# Side-chain replacements in a minibinder against YdfB

The target was the N-acetyltransferase domain of YdfB, an uncharacterized protein from Bacillus subtilis.

Target sequence: LVLKRIDEDIISHSTAFNSAYYEEYWNSVSQFASKGFGFAVLHGNHVVSECTSIFLGHNRAEMDIYTLEEYRGLGLAYCVANRFIAFCMENGIVPSWDCDICNNSSIALAAKLGFKTVTEYTIYYSG

Starting binder: MLYVGKRAGNEVFLYDDDTTEETLVDLNDPPPEDIETLRALGIIPYPDGKIADPPYRTMVRQLTV

Modelled complex:
């Protein structure tokens, strides 16, 4: 297993955080490559766990994370999330872990990584 | 057009899917052009007192100390 910074080559081999994903959050893969950052764990040529930035505003980066189902329970999400946090600290960026209030497993993982709840907010949909 | 509101306290982020524009709105001084959208999202009432009740999700923001 190898941990690497996400680049365009890694995105081309990813099933979760693929080109369509970055087009949705960043408008393009090249925009992510220029302004964003993320980290992936690879097993051979397969991306098996990823932690990436999905929103970057003034010194804060919202993080998103995914681990392939067959690779869960091995501590990979913790490993890649820690690398993401370390990158944030090295660069004066505040990592943000935002999730649904009902997602207890996500909240528990964030707590293990040293996160604490600072606010609640509501997302509304119209149409 | 799809409007998505993200609210934390007195701040709301409005997103227009057609233009991909994101606008930060301070509810203490909302711009007049955003009032209709805020009403449709149920964030402020219509003049007759009605409040829309669109689908919503409650999120937690967690930061490292």
């Amino acid at each position: 297993l190898v941990l690497k910074r996400i680049d365009e080559d890694i995105i081309s081999h990813s099933t979760a955080f693929n080109s369509a994903y970055y087009e949705e959050y960043w408008n393009s893969v090249s925009q992510f490559a220029s302004k964003g950052f993320g980290f992936a764990v690879l097993h051979g040529n397969h991306v098996v766990s990823e932690c990436t930035s999905i929103f970057l505003g003034h010194n804060r980066a919202e993080m998103d994370i995914y681990t392939l189902e067959e690779y869960r329970g091995l501590g990979l999400a913790y490993c890649v999330a820690n690398r993401f946090i370390a990158f944030c600290m090295e660069n004066g960026i505040v990592p943000s872990w935002d999730c649904d209030i009902c997602n207890n497993s996500s909240i528990a993982l964030a707590a293990k990584l040293g996160f604490k709840t600072v606010t609640e907010y509501t997302i509304y949909y119209s149409g | 057009m799809l409007y998505v509101g993200k609210r934390a306290g007195n701040e709301v982020f409005l997103y227009d899917d057609d233009t991909t524009e994101e606008t930060l709105v301070d509810l203490n001084d909302p711009p007049p052009e955003d009032i209709e959208t805020l009403r449709a999202l149920g964030i402020i009432p219509y003049p007759d007192g009605k409040i829309a009740d669109p689908p919503y999700r409650t999120m937690v923001r967690q930061l490292t100390v």

Every structure and binding outcome here was predicted by computer, and none was measured.

## The binder's first and fourth strands

Introducing Gly5→Met and Arg7→Gln into the binder lowered predicted binding. Both positions sat in its first strand, where Gly5 had made a backbone hydrogen bond with target Tyr124, and Arg7 with target Thr122. The candidate could not be placed reliably on the target. Perhaps methionine crowded the paired strands, but we could not blame either replacement alone.

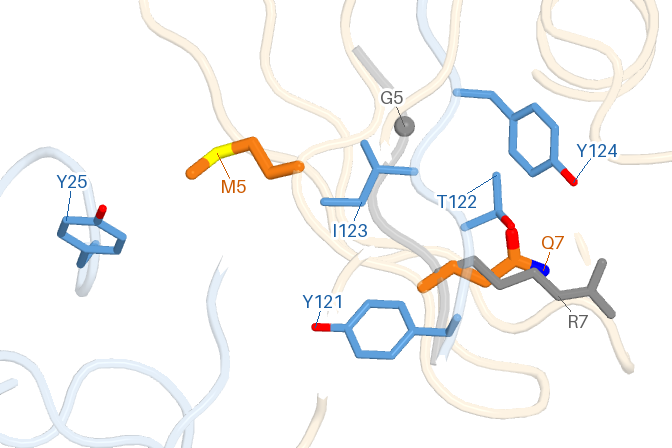
Gly5→Met and Arg7→Gln near target Thr122 and Tyr124, with the old binder laid onto the new pose, old side chains gray, new ones orange and target residues blue. Each close-up shows one of several predicted models, with close polar atoms joined by dashes; some don't hold up in repeat predictions, and the text doesn't count them.

Val60→Asn and Gln62→Phe made the binder less sticky in the prediction. In the fourth strand, Val60 had nestled among target Cys99, Ile101, Ile107 and Thr117, while Gln62 hydrogen-bonded to the backbone of target Trp97. Again no trustworthy pose emerged. A polar amide may have suited valine's greasy surroundings poorly, and a phenyl ring could not supply glutamine's hydrogen bond.

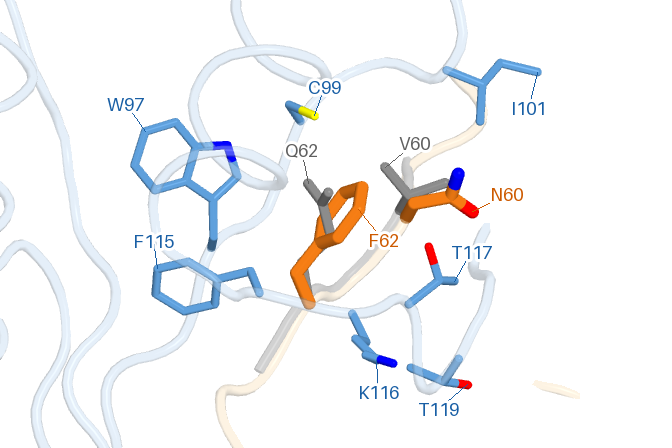
Val60→Asn and Gln62→Phe with target Trp97, Cys99, Ile101 and Phe115.

Relative to the parent sequence, still our starting binder, Thr58→Gln with Thr64→Ile was predicted to bind better. Gln58 kept the backbone bond to target Ile101. Where Thr64 had touched target Phe115, Ile64 also reached Ile85, and binder Arg7 settled against target Tyr124. Broader hydrophobic contact was a plausible reason, although neither replacement was tested alone. Both were carried forward.

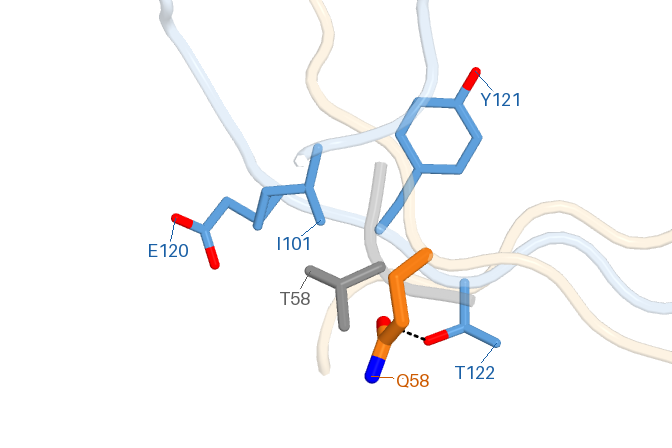
Thr58→Gln beside target Ile101 and Thr122.

The candidate with Lys6→Tyr and Gln58→Val was expected to associate less readily than this new parent sequence. Lys6 had lain along target Phe55, Tyr121 and Ile123 and formed a salt bridge with Glu62, while Gln58 paired with target Ile101. Losing the positive charge may have mattered, but the pose was too uncertain to tell us.

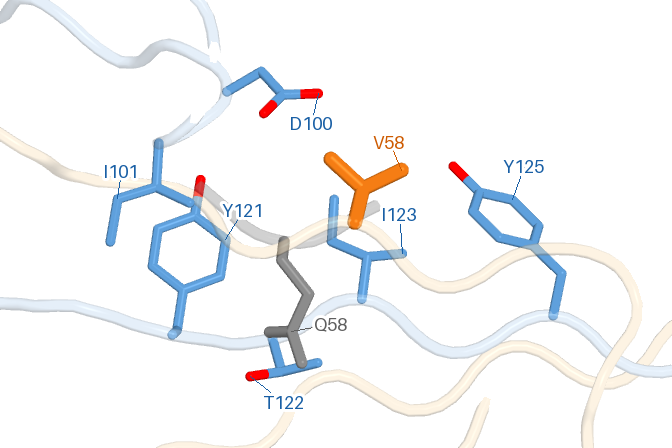
Gln58→Val among target Asp100, Ile101 and Thr122.

## The binder's loops and the surface around target Tyr124

Asp17→Leu with Tyr56→Lys improved predicted affinity by a large margin. In a binder loop, Asp17 had only grazed target Asn27, whereas Leu17 rested against target Tyr25, a natural partner for a hydrophobic side chain. Lys56 lay against target Thr122 and Tyr124, as tyrosine had. Elsewhere, the binder gained hydrogen bonds to target Ser126 and Lys35, although its Arg57 lost a salt bridge to target Asp100. The credit could not be divided, and both replacements joined the parent sequence.

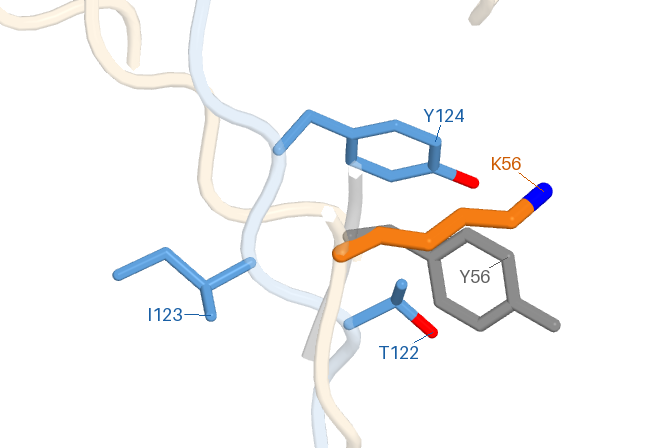
Tyr56→Lys beside target Thr122, Ile123 and Tyr124.

With Leu2→Arg and Phe13→Glu, the binder ranked slightly above the parent sequence in predicted binding. Leu2 had hardly met the target, but Arg2 hydrogen-bonded to the backbone of target Glu24. Phe13, in the second strand, had no steady partner, but Glu13 formed a salt bridge with target Arg60. Binder Lys6 also gained one with target Asp98. These polar pairings may explain the small gain, and both replacements stayed.

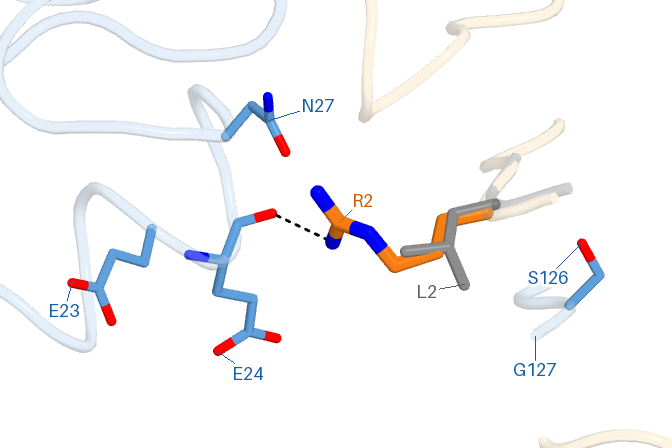
Leu2→Arg near target Glu24 and Ser126.

Introducing Thr19→Trp and Lys56→Ile left predicted binding about the same, so the parent sequence stood. Binder loop residue 19 held target Lys35 through its backbone, which tryptophan could do as well as threonine. Ile56 still covered target Thr122 and Tyr124, suggesting that this contact did not require a positive charge.

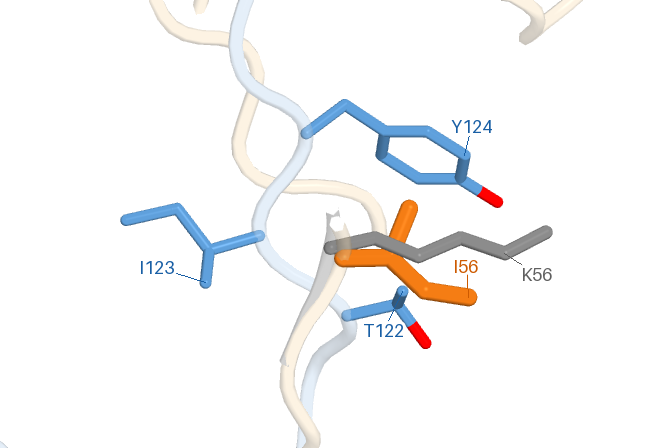
Lys56→Ile with target Thr122 and Tyr124.

## Around target Tyr121 and Ile123

Met59→Val and Leu63→Ser probably made the modelled binder less sticky, and were not kept. Val59 retained methionine's contacts with target Asp98, Cys99, Tyr121 and Ile123 but fell short of Asp100. Ser63 traded leucine's packing against target Ser96 and Val118 for a hydrogen bond to the backbone of Pro95. Backbone pairing survived at both positions, so any cost may have come from thinner side-chain packing.

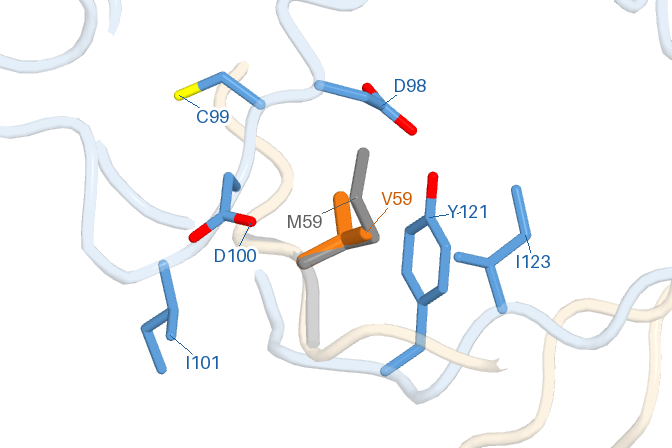
Met59→Val among target Asp98, Asp100, Tyr121 and Ile123.

Relative to the parent sequence, Arg2→His with Lys6→Leu was predicted to bind worse. His2 lost the bond to target Glu24. Leu6 still touched target Tyr121 and Ile123, but gave up Phe55 and the salt bridges to Glu62 and Asp98. Lysine seemed to suit this site by offering a hydrocarbon stem to the rings and a charged tip to the acids.

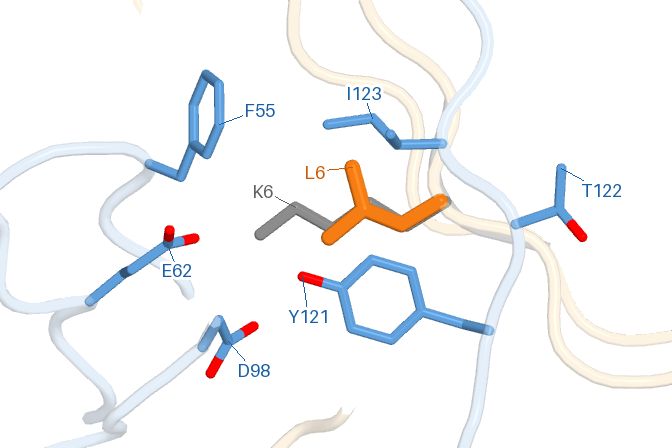
Lys6→Leu with target Phe55, Glu62, Asp98 and Tyr121.

The candidate pairing Lys6→Leu with Met59→Thr was expected to associate less readily than the parent sequence. Leu6 lost the same partners, and the short Thr59 no longer reached target Asp100 or Ile123. Every candidate lacking binder Lys6 had now fared worse, which pointed to that lysine, although another replacement had always come along.

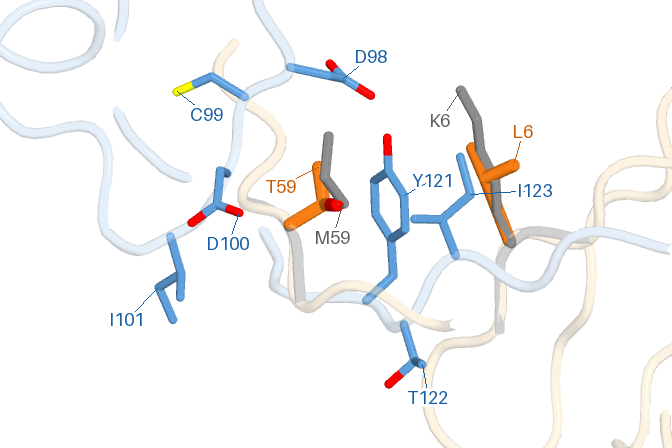
Lys6→Leu and Met59→Thr near target Asp98, Asp100, Tyr121 and Ile123.

## The patches at target Trp26 and Phe115

Thr20→Tyr with Ile64→Val weakened predicted affinity. In the binder's third strand, Thr20 had touched target Trp26 and Gln31 and hydrogen-bonded to Lys35. Tyr20 instead bonded to target Trp26 and leaned on it and Leu56. Val64, a carbon shorter than isoleucine, kept target Phe115 but lost Ile85. Either the rearranged polar contacts or the shorter reach could have been responsible.

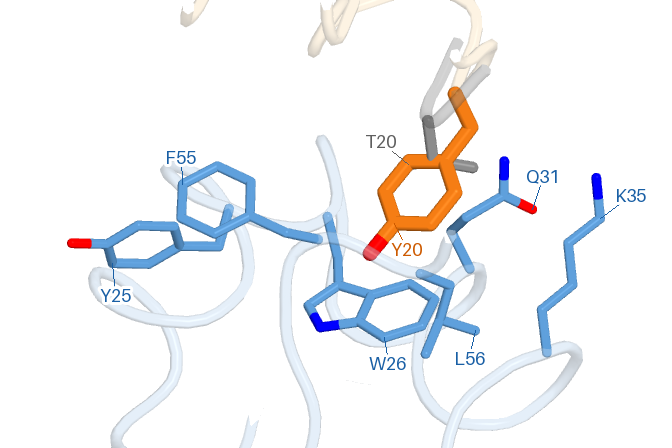
Thr20→Tyr among target Trp26, Gln31, Lys35 and Leu56.

With Met59→Phe and Gln62→Trp, the binder ranked below the parent sequence in predicted binding. Phe59 kept methionine's partners. Trp62 reached further, to target Ile107 and Ala110, but lost glutamine's side-chain bond to the backbone of Trp97, while binder Val60 came away from target Cys99 and Ile107. The added bulk may have won new contacts at a neighbour's expense.

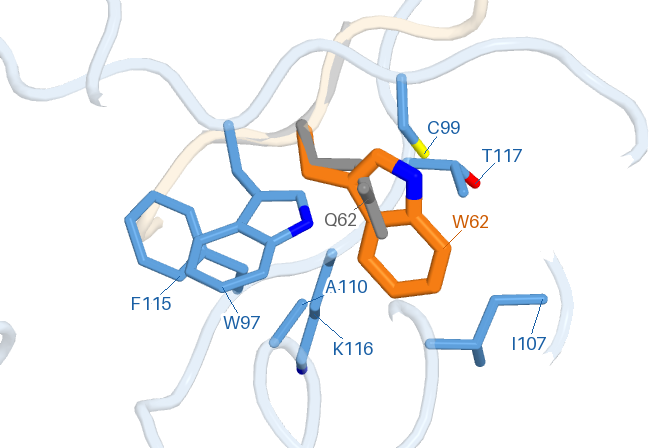
Gln62→Trp with target Trp97, Ile107, Ala110 and Phe115.

## Along the fourth strand and its flanks

Introducing Arg2→Lys and Met59→Arg left predicted binding essentially intact, and the parent sequence was retained. Lys2 lost the hydrogen bond to target Glu24. Arg59 kept most of methionine's packing, added a salt bridge to target Glu62, and hydrogen-bonded to Tyr121 and the backbone of Asp98. A long, positive side chain seemed acceptable among these acids, though a gain and a loss might have cancelled.

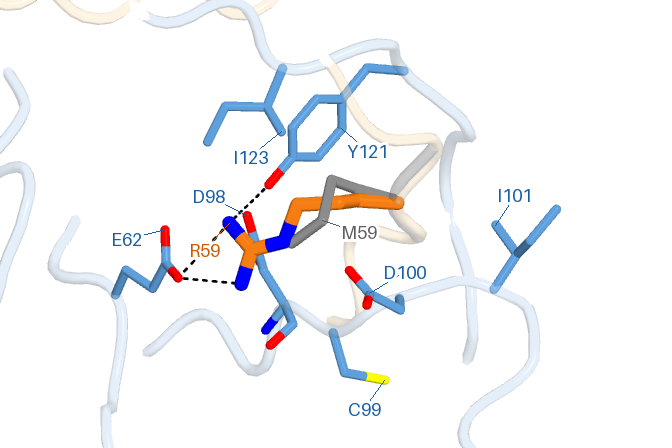
Met59→Arg near target Glu62, Asp98 and Tyr121.

Tyr15→His and Arg57→Lys made the modelled binder neither more nor less sticky, and were not adopted. His15 stayed against target Phe55 but lost tyrosine's hydrogen bond to Arg60. In this parent sequence, Arg57 again formed a salt bridge with target Asp100 and also bonded to Tyr125. Lys57 kept only the backbone pairing with target Ile123, so those side-chain links appeared dispensable.

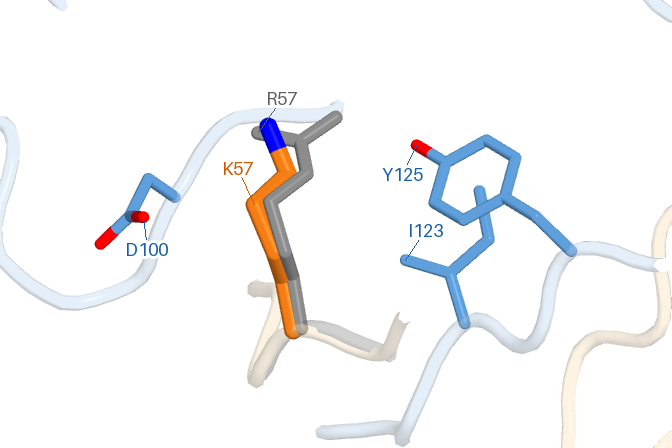
Arg57→Lys beside target Asp100, Ile123 and Tyr125.

Relative to the parent sequence, Thr20→Gln with Arg57→Ile was computed to bind worse. Gln20 exchanged the bond to target Lys35 for bonds to the backbone of Tyr25 and Trp26. Ile57 lay against target Thr122 and Tyr124 and, unlike lysine, lost the backbone pairing with Ile123. Target Tyr125 also switched backbone partners, from binder Pro55 to Lys56. Disturbed strand pairing was a plausible cause, though Gln20 may have contributed.

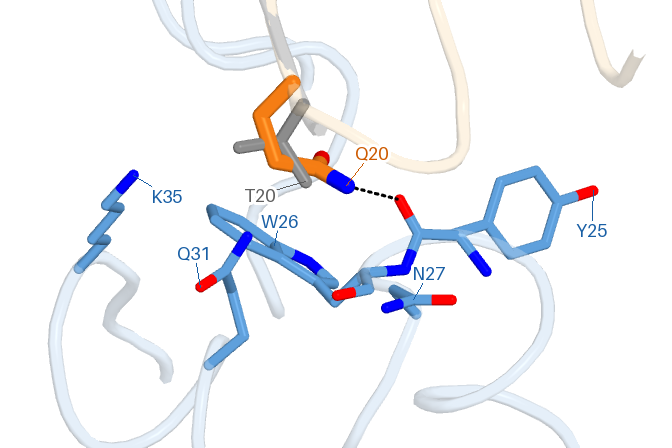
Thr20→Gln with target Tyr25, Trp26, Gln31 and Lys35.

The candidate with Pro55→Ile and Leu63→Asn was expected to associate about as readily as the parent sequence, which remained in place. Ile55 kept the backbone bond to target Tyr125 and added packing against it. Asn63 lost target Ser96 but held Val118 and the backbone bond to Lys116. Elsewhere, contacts were both gained and lost, perhaps balancing out.

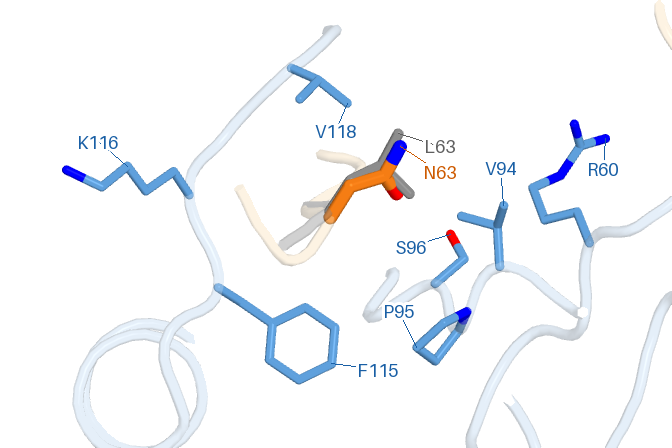
Leu63→Asn near target Ser96, Lys116 and Val118.

## The whole interface

The best design overall carried Leu2→Arg, Phe13→Glu, Asp17→Leu, Tyr56→Lys, Thr58→Gln and Thr64→Ile. Its predicted binding ranked far above the starting binder's, and its interface was modelled with confidence.

Final binder: MRYVGKRAGNEVELYDLDTTEETLVDLNDPPPEDIETLRALGIIPYPDGKIADPPKRQMVRQLIV

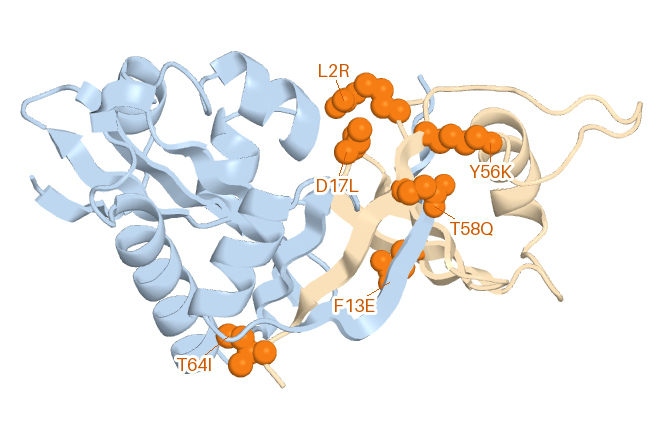
The final complex, with the target pale blue, the binder pale orange and side chains that differ from the start as orange spheres.

So what did this target want? The predictions favored intact backbone pairing, with binder residues 3, 5 and 7 along the target's C-terminal stretch and residues 55 to 63 running beside its strands. On that frame they favored a long, positive Lys6 near target Glu62 and Asp98, a long, flexible methionine or arginine at binder position 59, a compact hydrophobic Val60 and a hydrogen-bonding Gln62.

At the binder's edges, they favored hydrophobic Leu17 and Ile64, a small polar Thr20 and, slightly, the charged Arg2 and Glu13. Positions 15, 19, 55 and 56 accepted alternatives, as did 57 with lysine and 63 with asparagine.

The predictions argued against bulk at binder positions 5, 20 and 62, an uncharged residue at 6, isoleucine at 57, short branched side chains at 59 and a polar one at 60. Because the replacements always came in pairs, each of these single-position preferences remained an inference.